# Reading a minibinder's interface with a DUF2249 protein

The target is a DUF2249 domain-containing protein from Pseudomonadota: MTPQDLRHLAPPKPMEIILDAAEQMRPGDSLAWVLPHHPTPLLPMLEKAGLLYRFELSGDGGVVLILSAGSKSREQERDKAKTVEEAECTGGT

The starting design is a 75-residue minibinder: SNPPGELSATILELLGDGRKFLIEDYGMSEKDADEVIAKVEAKLRKEPDPNDPIVFLAVLKDVGREKMEAIAAAQ

This is the structural model for those sequences.
Amino acid sequence: MTPQDLRHLAPPKPMEIILDAAEQMRPGDSLAWVLPHHPTPLLPMLEKAGLLYRFELSGDGGVVLILSAGSKSREQERDKAKTVEEAECTGGT
Amino acid sequence: SNPPGELSATILELLGDGRKFLIEDYGMSEKDADEVIAKVEAKLRKEPDPNDPIVFLAVLKDVGREKMEAIAAAQ
């Protein structure tokens, strides 16, 4: 695939590659990788960084992670329900 | 006590997520992951934008790589 196949790399190399890409993504960017399994602990971190992800099966037992920056602003996501906690809870600023 | 350079709730959650990530995806021991997370937090407080989740990911990547290289070098 045009997406980078990471299944032959030993940990932590596949995750380092994905994190490096996520750090550098700009609005409208989309990247894809093939992994041997779902990287479950990574996913909430991508969400909190304002990145969108989805999965496809590769048909040969792999998992394709598709990551996009989308058009969403990180500042707008910060003002969502999490920021409303400040108005409701113990005043974490 | 520290001055109020508070980390956001999102960053505090990311520290927990990052710990799991280091253990499960990097293969770190709990001790090594705790050391990395403590260093990540300390480095974040020196960043110009310490509550940006992208900055968190960059710092986590850098500190995690340094730790993995140190572990490999000790073998």

Binder helices 1 and 3 cover a nonpolar patch formed by the target's Met15, Leu19, Pro41, Leu42 and Met45. Charged target residues border it, with Lys48 facing helix 1 and Asp20 and Glu23 facing helix 3. All structures and effects on binding described here come from computation rather than experiment. Each variant is made from, and compared with, the best design so far, called the current lead.

## The helices and their partners

Problem: What happens with F21T+K61Y, which alters both helix 1 and helix 3?

Solution: The variant scores far below the starting design, which remains the current lead. Binder Phe21 originally lies across the nonpolar patch, while Lys61 forms salt bridges with target Asp20 and Glu23. The variant cannot be placed reliably on the target. Losing the ring or the charge could be responsible, but this pair cannot separate the two.

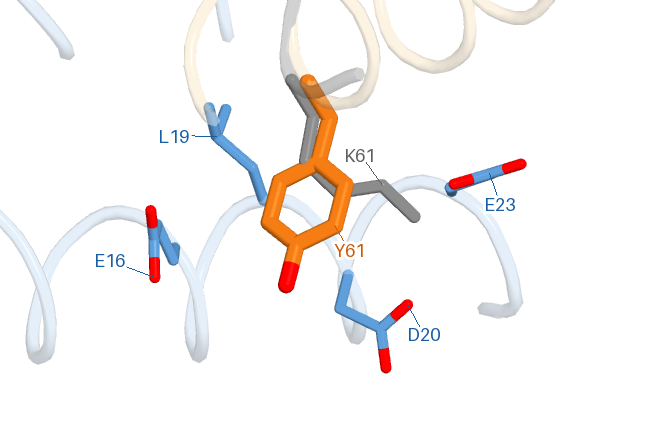
K61Y is overlaid on the earlier pose, with the old side chain gray, the new one orange, and target Glu16, Leu19, Asp20 and Glu23 blue. The close-ups each come from a single predicted structure, whose polar contacts are dashed; only those that persist from model to model count as bonds in the text.

Problem: How does K20P+K43R, in helices 1 and 2, compare?

Solution: It is expected to be a stronger binder, and both changes are carried forward. Binder position 20 only grazes target Pro41 before and after, position 43 has no lasting contact, and binder Leu57 loses its packing against target Met45. These contacts do not explain the gain, and neither change can be credited alone.

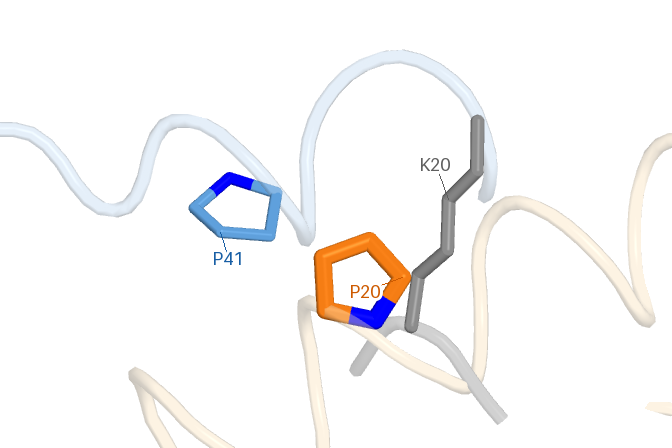
K20P is shown beside target Pro41.

Problem: What does P53W do in helix 3?

Solution: It brings a large predicted loss. Binder Pro53 rests against target Lys48 and Ala49, whereas the tryptophan variant has no dependable binding geometry. A compact ring probably fits this spot better than a bulky aromatic one.

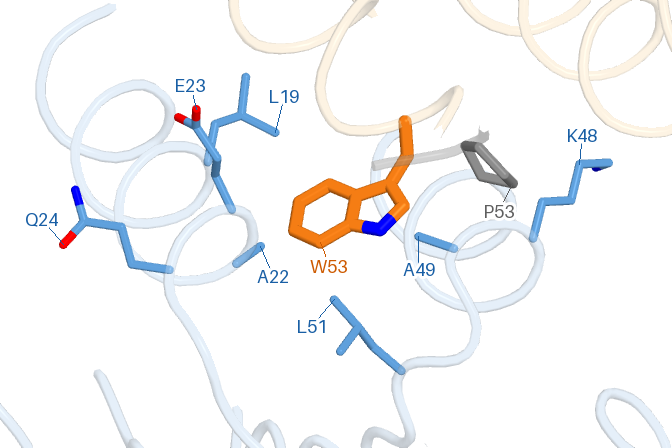
P53W is overlaid on the earlier pose near target Ala22, Glu23, Lys48 and Ala49.

Problem: How does G18Y, which adds a side chain to helix 1, fare?

Solution: It underperforms badly in silico. Binder Gly18 just brushes target Met45, and with tyrosine the arrangement of the complex becomes uncertain. Glycine may leave the room that the helix needs to approach the target.

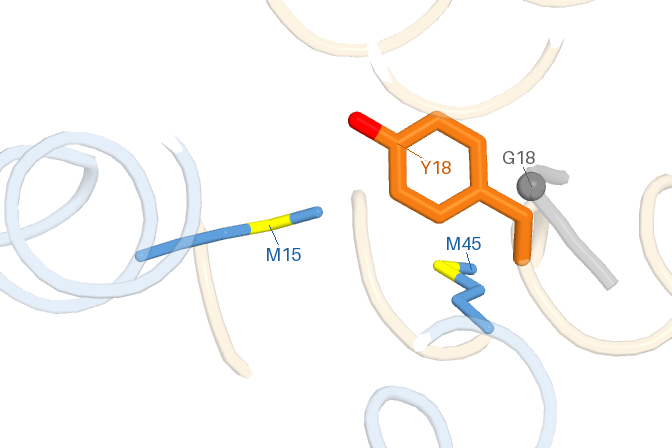
G18Y appears with target Met15 and Met45.

Problem: What follows from a different aromatic residue in helix 3, P53Y?

Solution: The variant is expected to be a much weaker binder. Tyrosine keeps the proline's contact with target Ala49 and reaches Arg74, but gives up Lys48. Together with the tryptophan result, this suggests that proline's small size or backbone constraint matters here.

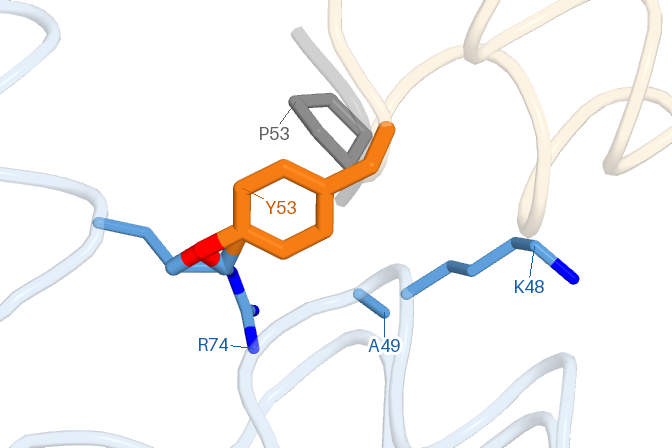
P53Y is drawn with target Lys48, Ala49 and Arg74.

Problem: What is the effect of K61M, which removes a charge from helix 3?

Solution: It scores below the current lead. Methionine still lies against target Leu19 and adds Glu16, but cannot form lysine's salt bridges to Asp20 and Glu23. Binder Ala58 also loses target Glu23. Binder Tyr26 gains a hydrogen bond to target Glu16, and binder Arg65 a salt bridge to target Asp20, apparently without making up the difference.

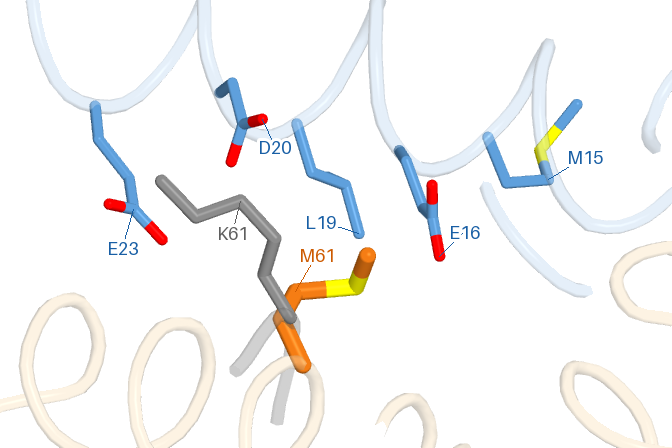
K61M is shown among target Glu16, Leu19, Asp20 and Glu23.

Problem: How does trading an acid for a ring in helix 1, D17F, turn out?

Solution: The result is a predicted loss. Both side chains contact target Pro44 and Met45, but only aspartate pairs with Lys48. Binder Asp25 also loses its packing on target Pro41. At this border of the patch, a complementary charge seems more useful than extra nonpolar surface.

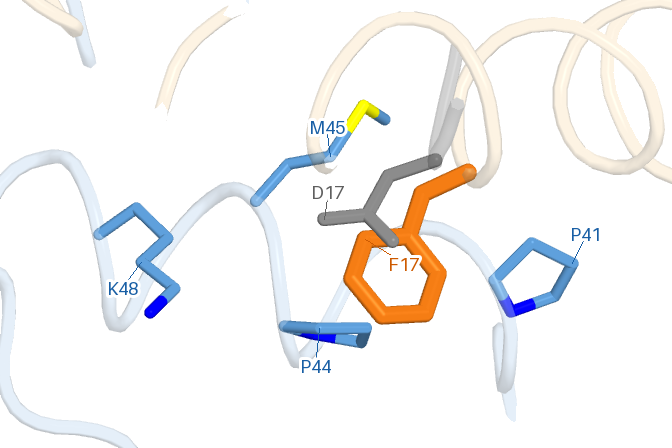
D17F appears alongside target Pro41, Pro44, Met45 and Lys48.

## The start of helix 3 and the preceding loop

Problem: Where does I54T, a smaller and more polar residue in helix 3, rank?

Solution: It scores about level with the current lead and is not kept. Binder Ile54 leans on target Glu23, while threonine only skims Ala49. Binder Arg65 gains a salt bridge to target Asp20, so the lost contact may be either minor or offset.

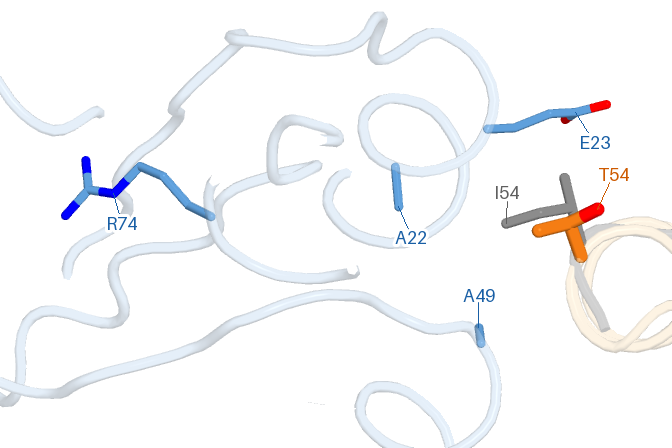
I54T is drawn near target Ala22, Glu23, Ala49 and Arg74.

Problem: What about the flexible, nonpolar side chain of I54M?

Solution: Predicted binding is essentially unchanged, and isoleucine stays. Methionine meets target Glu23 just as isoleucine does. With threonine also tolerated, this position appears fairly undemanding.

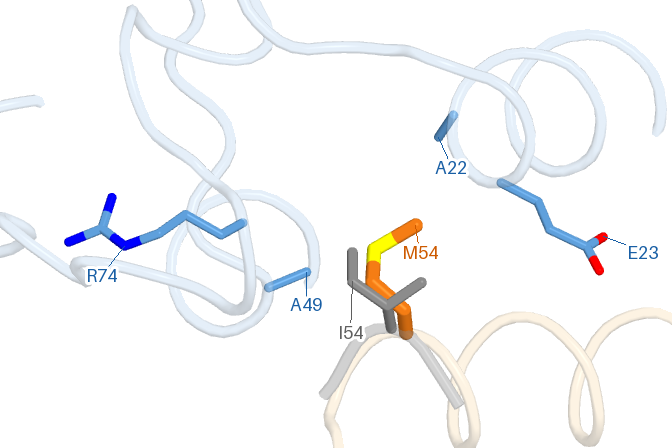
I54M is shown with target Ala22, Glu23, Ala49 and Arg74.

Problem: What does D52S do in the loop before helix 3?

Solution: It makes no clear difference in silico and is set aside. Binder Asp52 has only a glancing contact with target Arg74, and serine has no steady partner, which suggests that the acid contributes little. Binder Leu57 regains target Met45 without evident benefit.

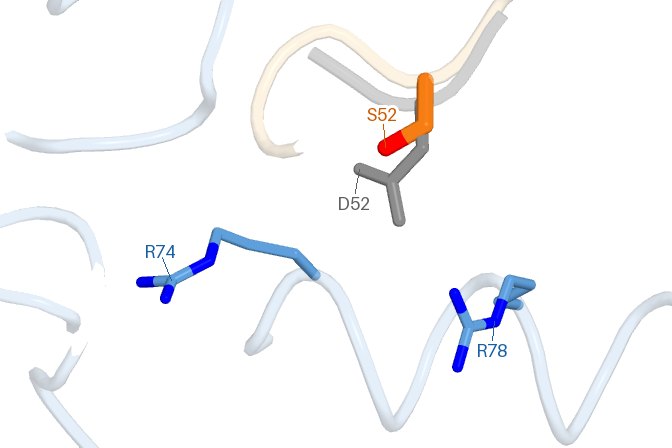
D52S appears near target Arg74 and Arg78.

Problem: How does F56V, which shrinks a side chain in helix 3, compare?

Solution: It is expected to be a weaker binder. Binder Phe56 touches target Met45 only lightly, and valine makes no persistent contact. Binder Leu60 loses its packing on that methionine, while binder Leu57 gains it and Arg65 pairs with target Glu16. The ring may act indirectly, by holding its neighbors in place.

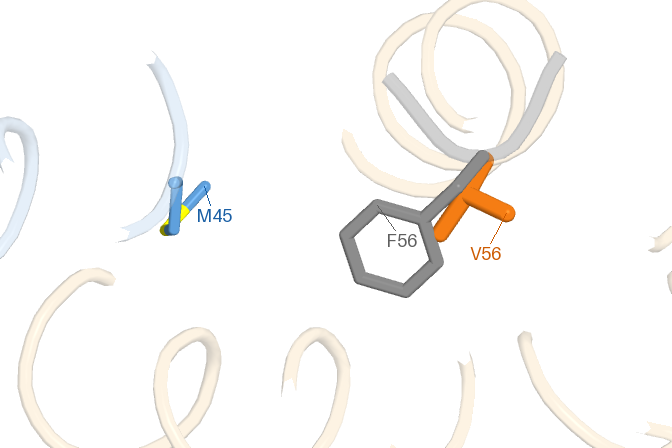
F56V is shown next to target Met45.

Problem: What comes of reversing a loop charge with D49R?

Solution: The variant outperforms the current lead in silico and replaces it. Binder Asp49 has no stable target contact, and arginine merely grazes target Arg78. Such a faint contact between like charges does not account for the gain.

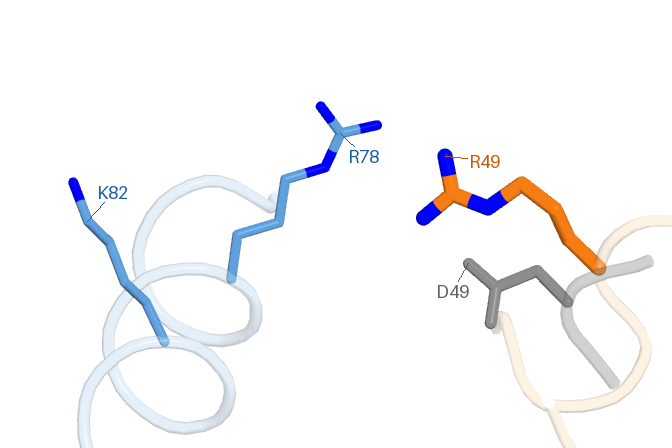
D49R is drawn with target Arg78 and Lys82.

## Along helix 1

Problem: How does D17F fare now that the binder carries Arg49?

Solution: It scores far below the current lead. Phenylalanine again preserves packing against target Pro44 and Met45 but forfeits the salt bridge to Lys48, although binder Glu13 gains one to that lysine. Both results suggest that the bridge from position 17 matters, but the contacts leave the larger drop unexplained.

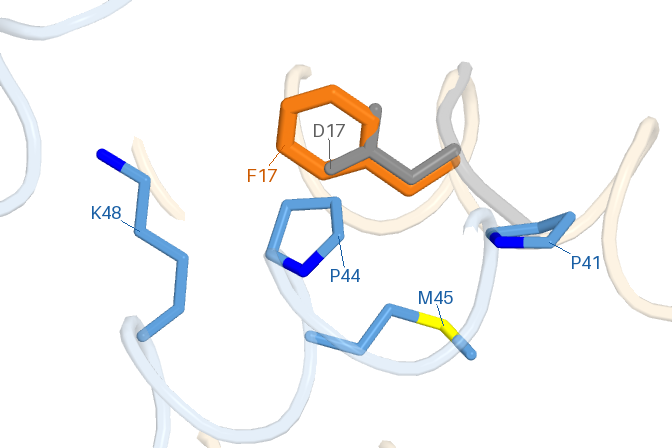
D17F is seen against target Pro41, Pro44, Met45 and Lys48.

Problem: What happens when F21N puts a small amide in helix 1?

Solution: There is a large predicted loss. Binder Phe21 spans target Met15, Leu19, Pro41, Leu42 and Met45, whereas asparagine retains only Pro41 and Met45. Binder Glu13 gains a salt bridge to target Lys48, and binder Pro20 settles against target Pro41, without rescuing the variant. A small polar group probably covers this patch poorly, which also fits the earlier variant containing F21T.

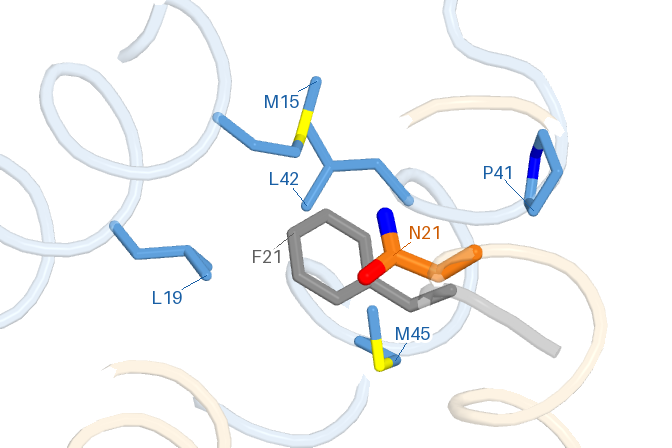
F21N is shown among target Met15, Leu19, Pro41, Leu42 and Met45.

Problem: Where does E24Y, one helical turn further along, rank?

Solution: It scores roughly the same, so glutamate is retained. Binder Glu24 lies against target Pro41, which tyrosine scarcely reaches. The ring seems to find no surface that rewards its size.

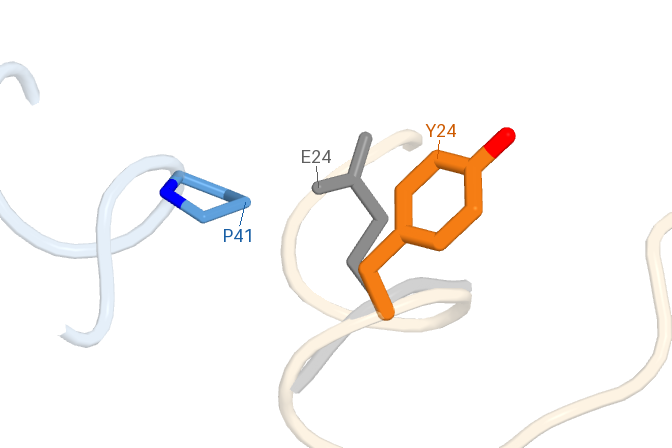
E24Y appears beside target Pro41.

Problem: What does D25W do at the next position?

Solution: It gives a predicted gain and joins the current lead. Binder Asp25 contacts target Met15, Pro39 and Pro41. Tryptophan keeps these and extends to Leu35 in a target strand and Pro36 and His37 in the adjoining loop. Binder Glu13 also gains a salt bridge to target Lys48, and binder Pro20 packs against target Pro41. The broad indole ring likely covers surface that aspartate is too short and polar to use.

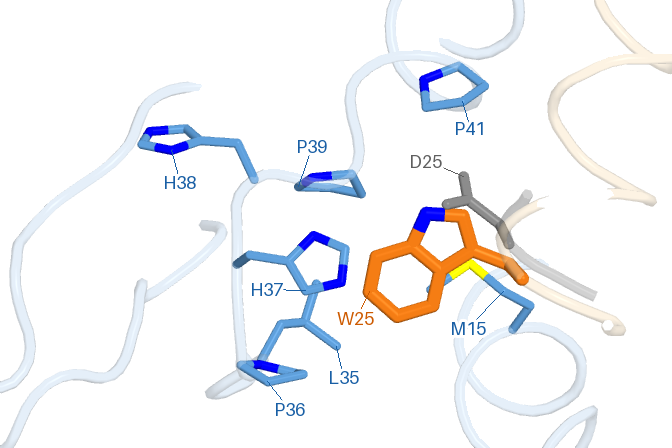
D25W is drawn with target Met15, Leu35, Pro36, His37, Pro39 and Pro41.

## Across the helical bundle

Problem: How does L60H in helix 3 turn out?

Solution: The variant is expected to be a far weaker binder. Histidine, like leucine, contacts target Met45. Binder Leu57 gains that contact too, while binder Glu24 loses target Pro41. Since position 60 keeps its partner, the likely cost is placing a polar ring in nonpolar surroundings.

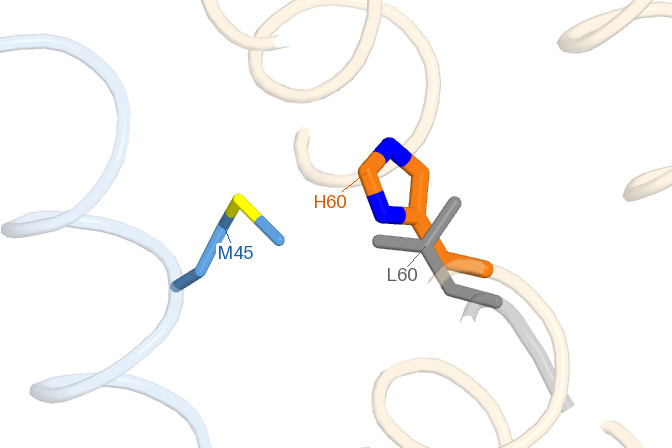
L60H is shown against target Met45.

Problem: What is the effect of Y26R+L57R, in helices 1 and 3?

Solution: It underperforms by a wide margin in silico. In the current lead, binder Tyr26 rests on target Pro12, and binder Leu57 lightly touches target Leu19, Ala22, Glu23, Met45 and Ala49. No trustworthy placement emerges for the variant. Charge may be unwelcome near these largely nonpolar surfaces, though either change could be responsible.

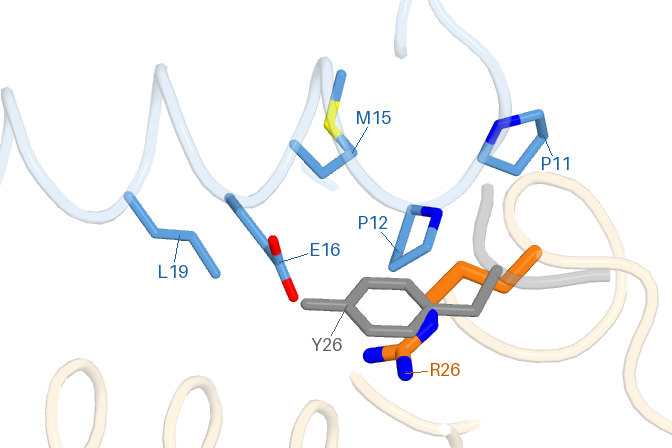
Y26R is overlaid on the earlier pose near target Pro11, Pro12, Met15, Glu16 and Leu19.

Problem: How does E35A in helix 2 compare?

Solution: It scores on a par with the current lead and is not adopted. Neither glutamate nor alanine makes a sustained contact with the target, consistent with a position outside the interface.

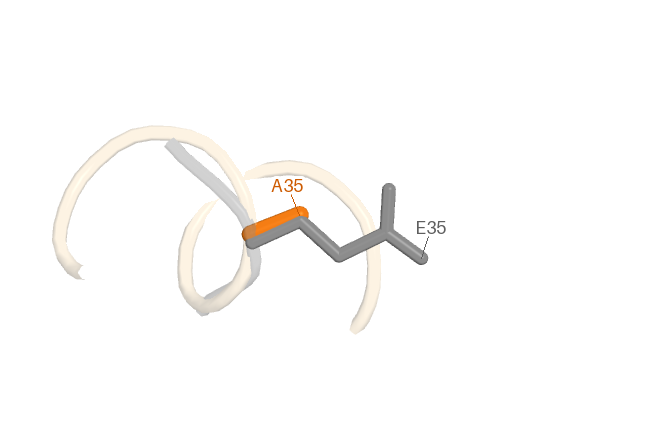
E35A is shown with no target residue close enough to draw.

## The whole interface

The best design carries K20P+D25W+K43R+D49R. It scores far above the start, and its interface is predicted with confidence.

Its sequence is: SNPPGELSATILELLGDGRPFLIEWYGMSEKDADEVIAKVEARLRKEPRPNDPIVFLAVLKDVGREKMEAIAAAQ

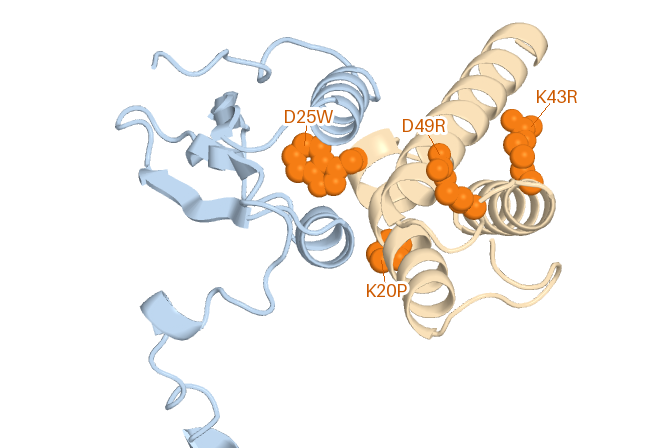
The final complex has the target in pale blue and the binder in pale orange, with side chains that differ from the start as orange spheres.

The predictions favor a nonpolar center, with binder Phe21 spread across the target's central patch and binder Leu60 against target Met45, perhaps supported by binder Phe56. A broad aromatic residue, binder Trp25, extends this coverage to the target's Leu35 and the loop after it.

At the borders they favor complementary charges: an acid at binder position 17 for target Lys48, and lysine at binder position 61 for target Asp20 and Glu23. D49R and the pair K20P+K43R are also favored, for reasons the contacts do not reveal. Binder positions 24, 35, 52 and 54 tolerate the changes tried.

For predicted binding to this target, avoid polar replacements for binder Phe21 and Leu60, nonpolar replacements for binder Asp17 and Lys61, and bulky rings where the binder has the compact Gly18 and Pro53.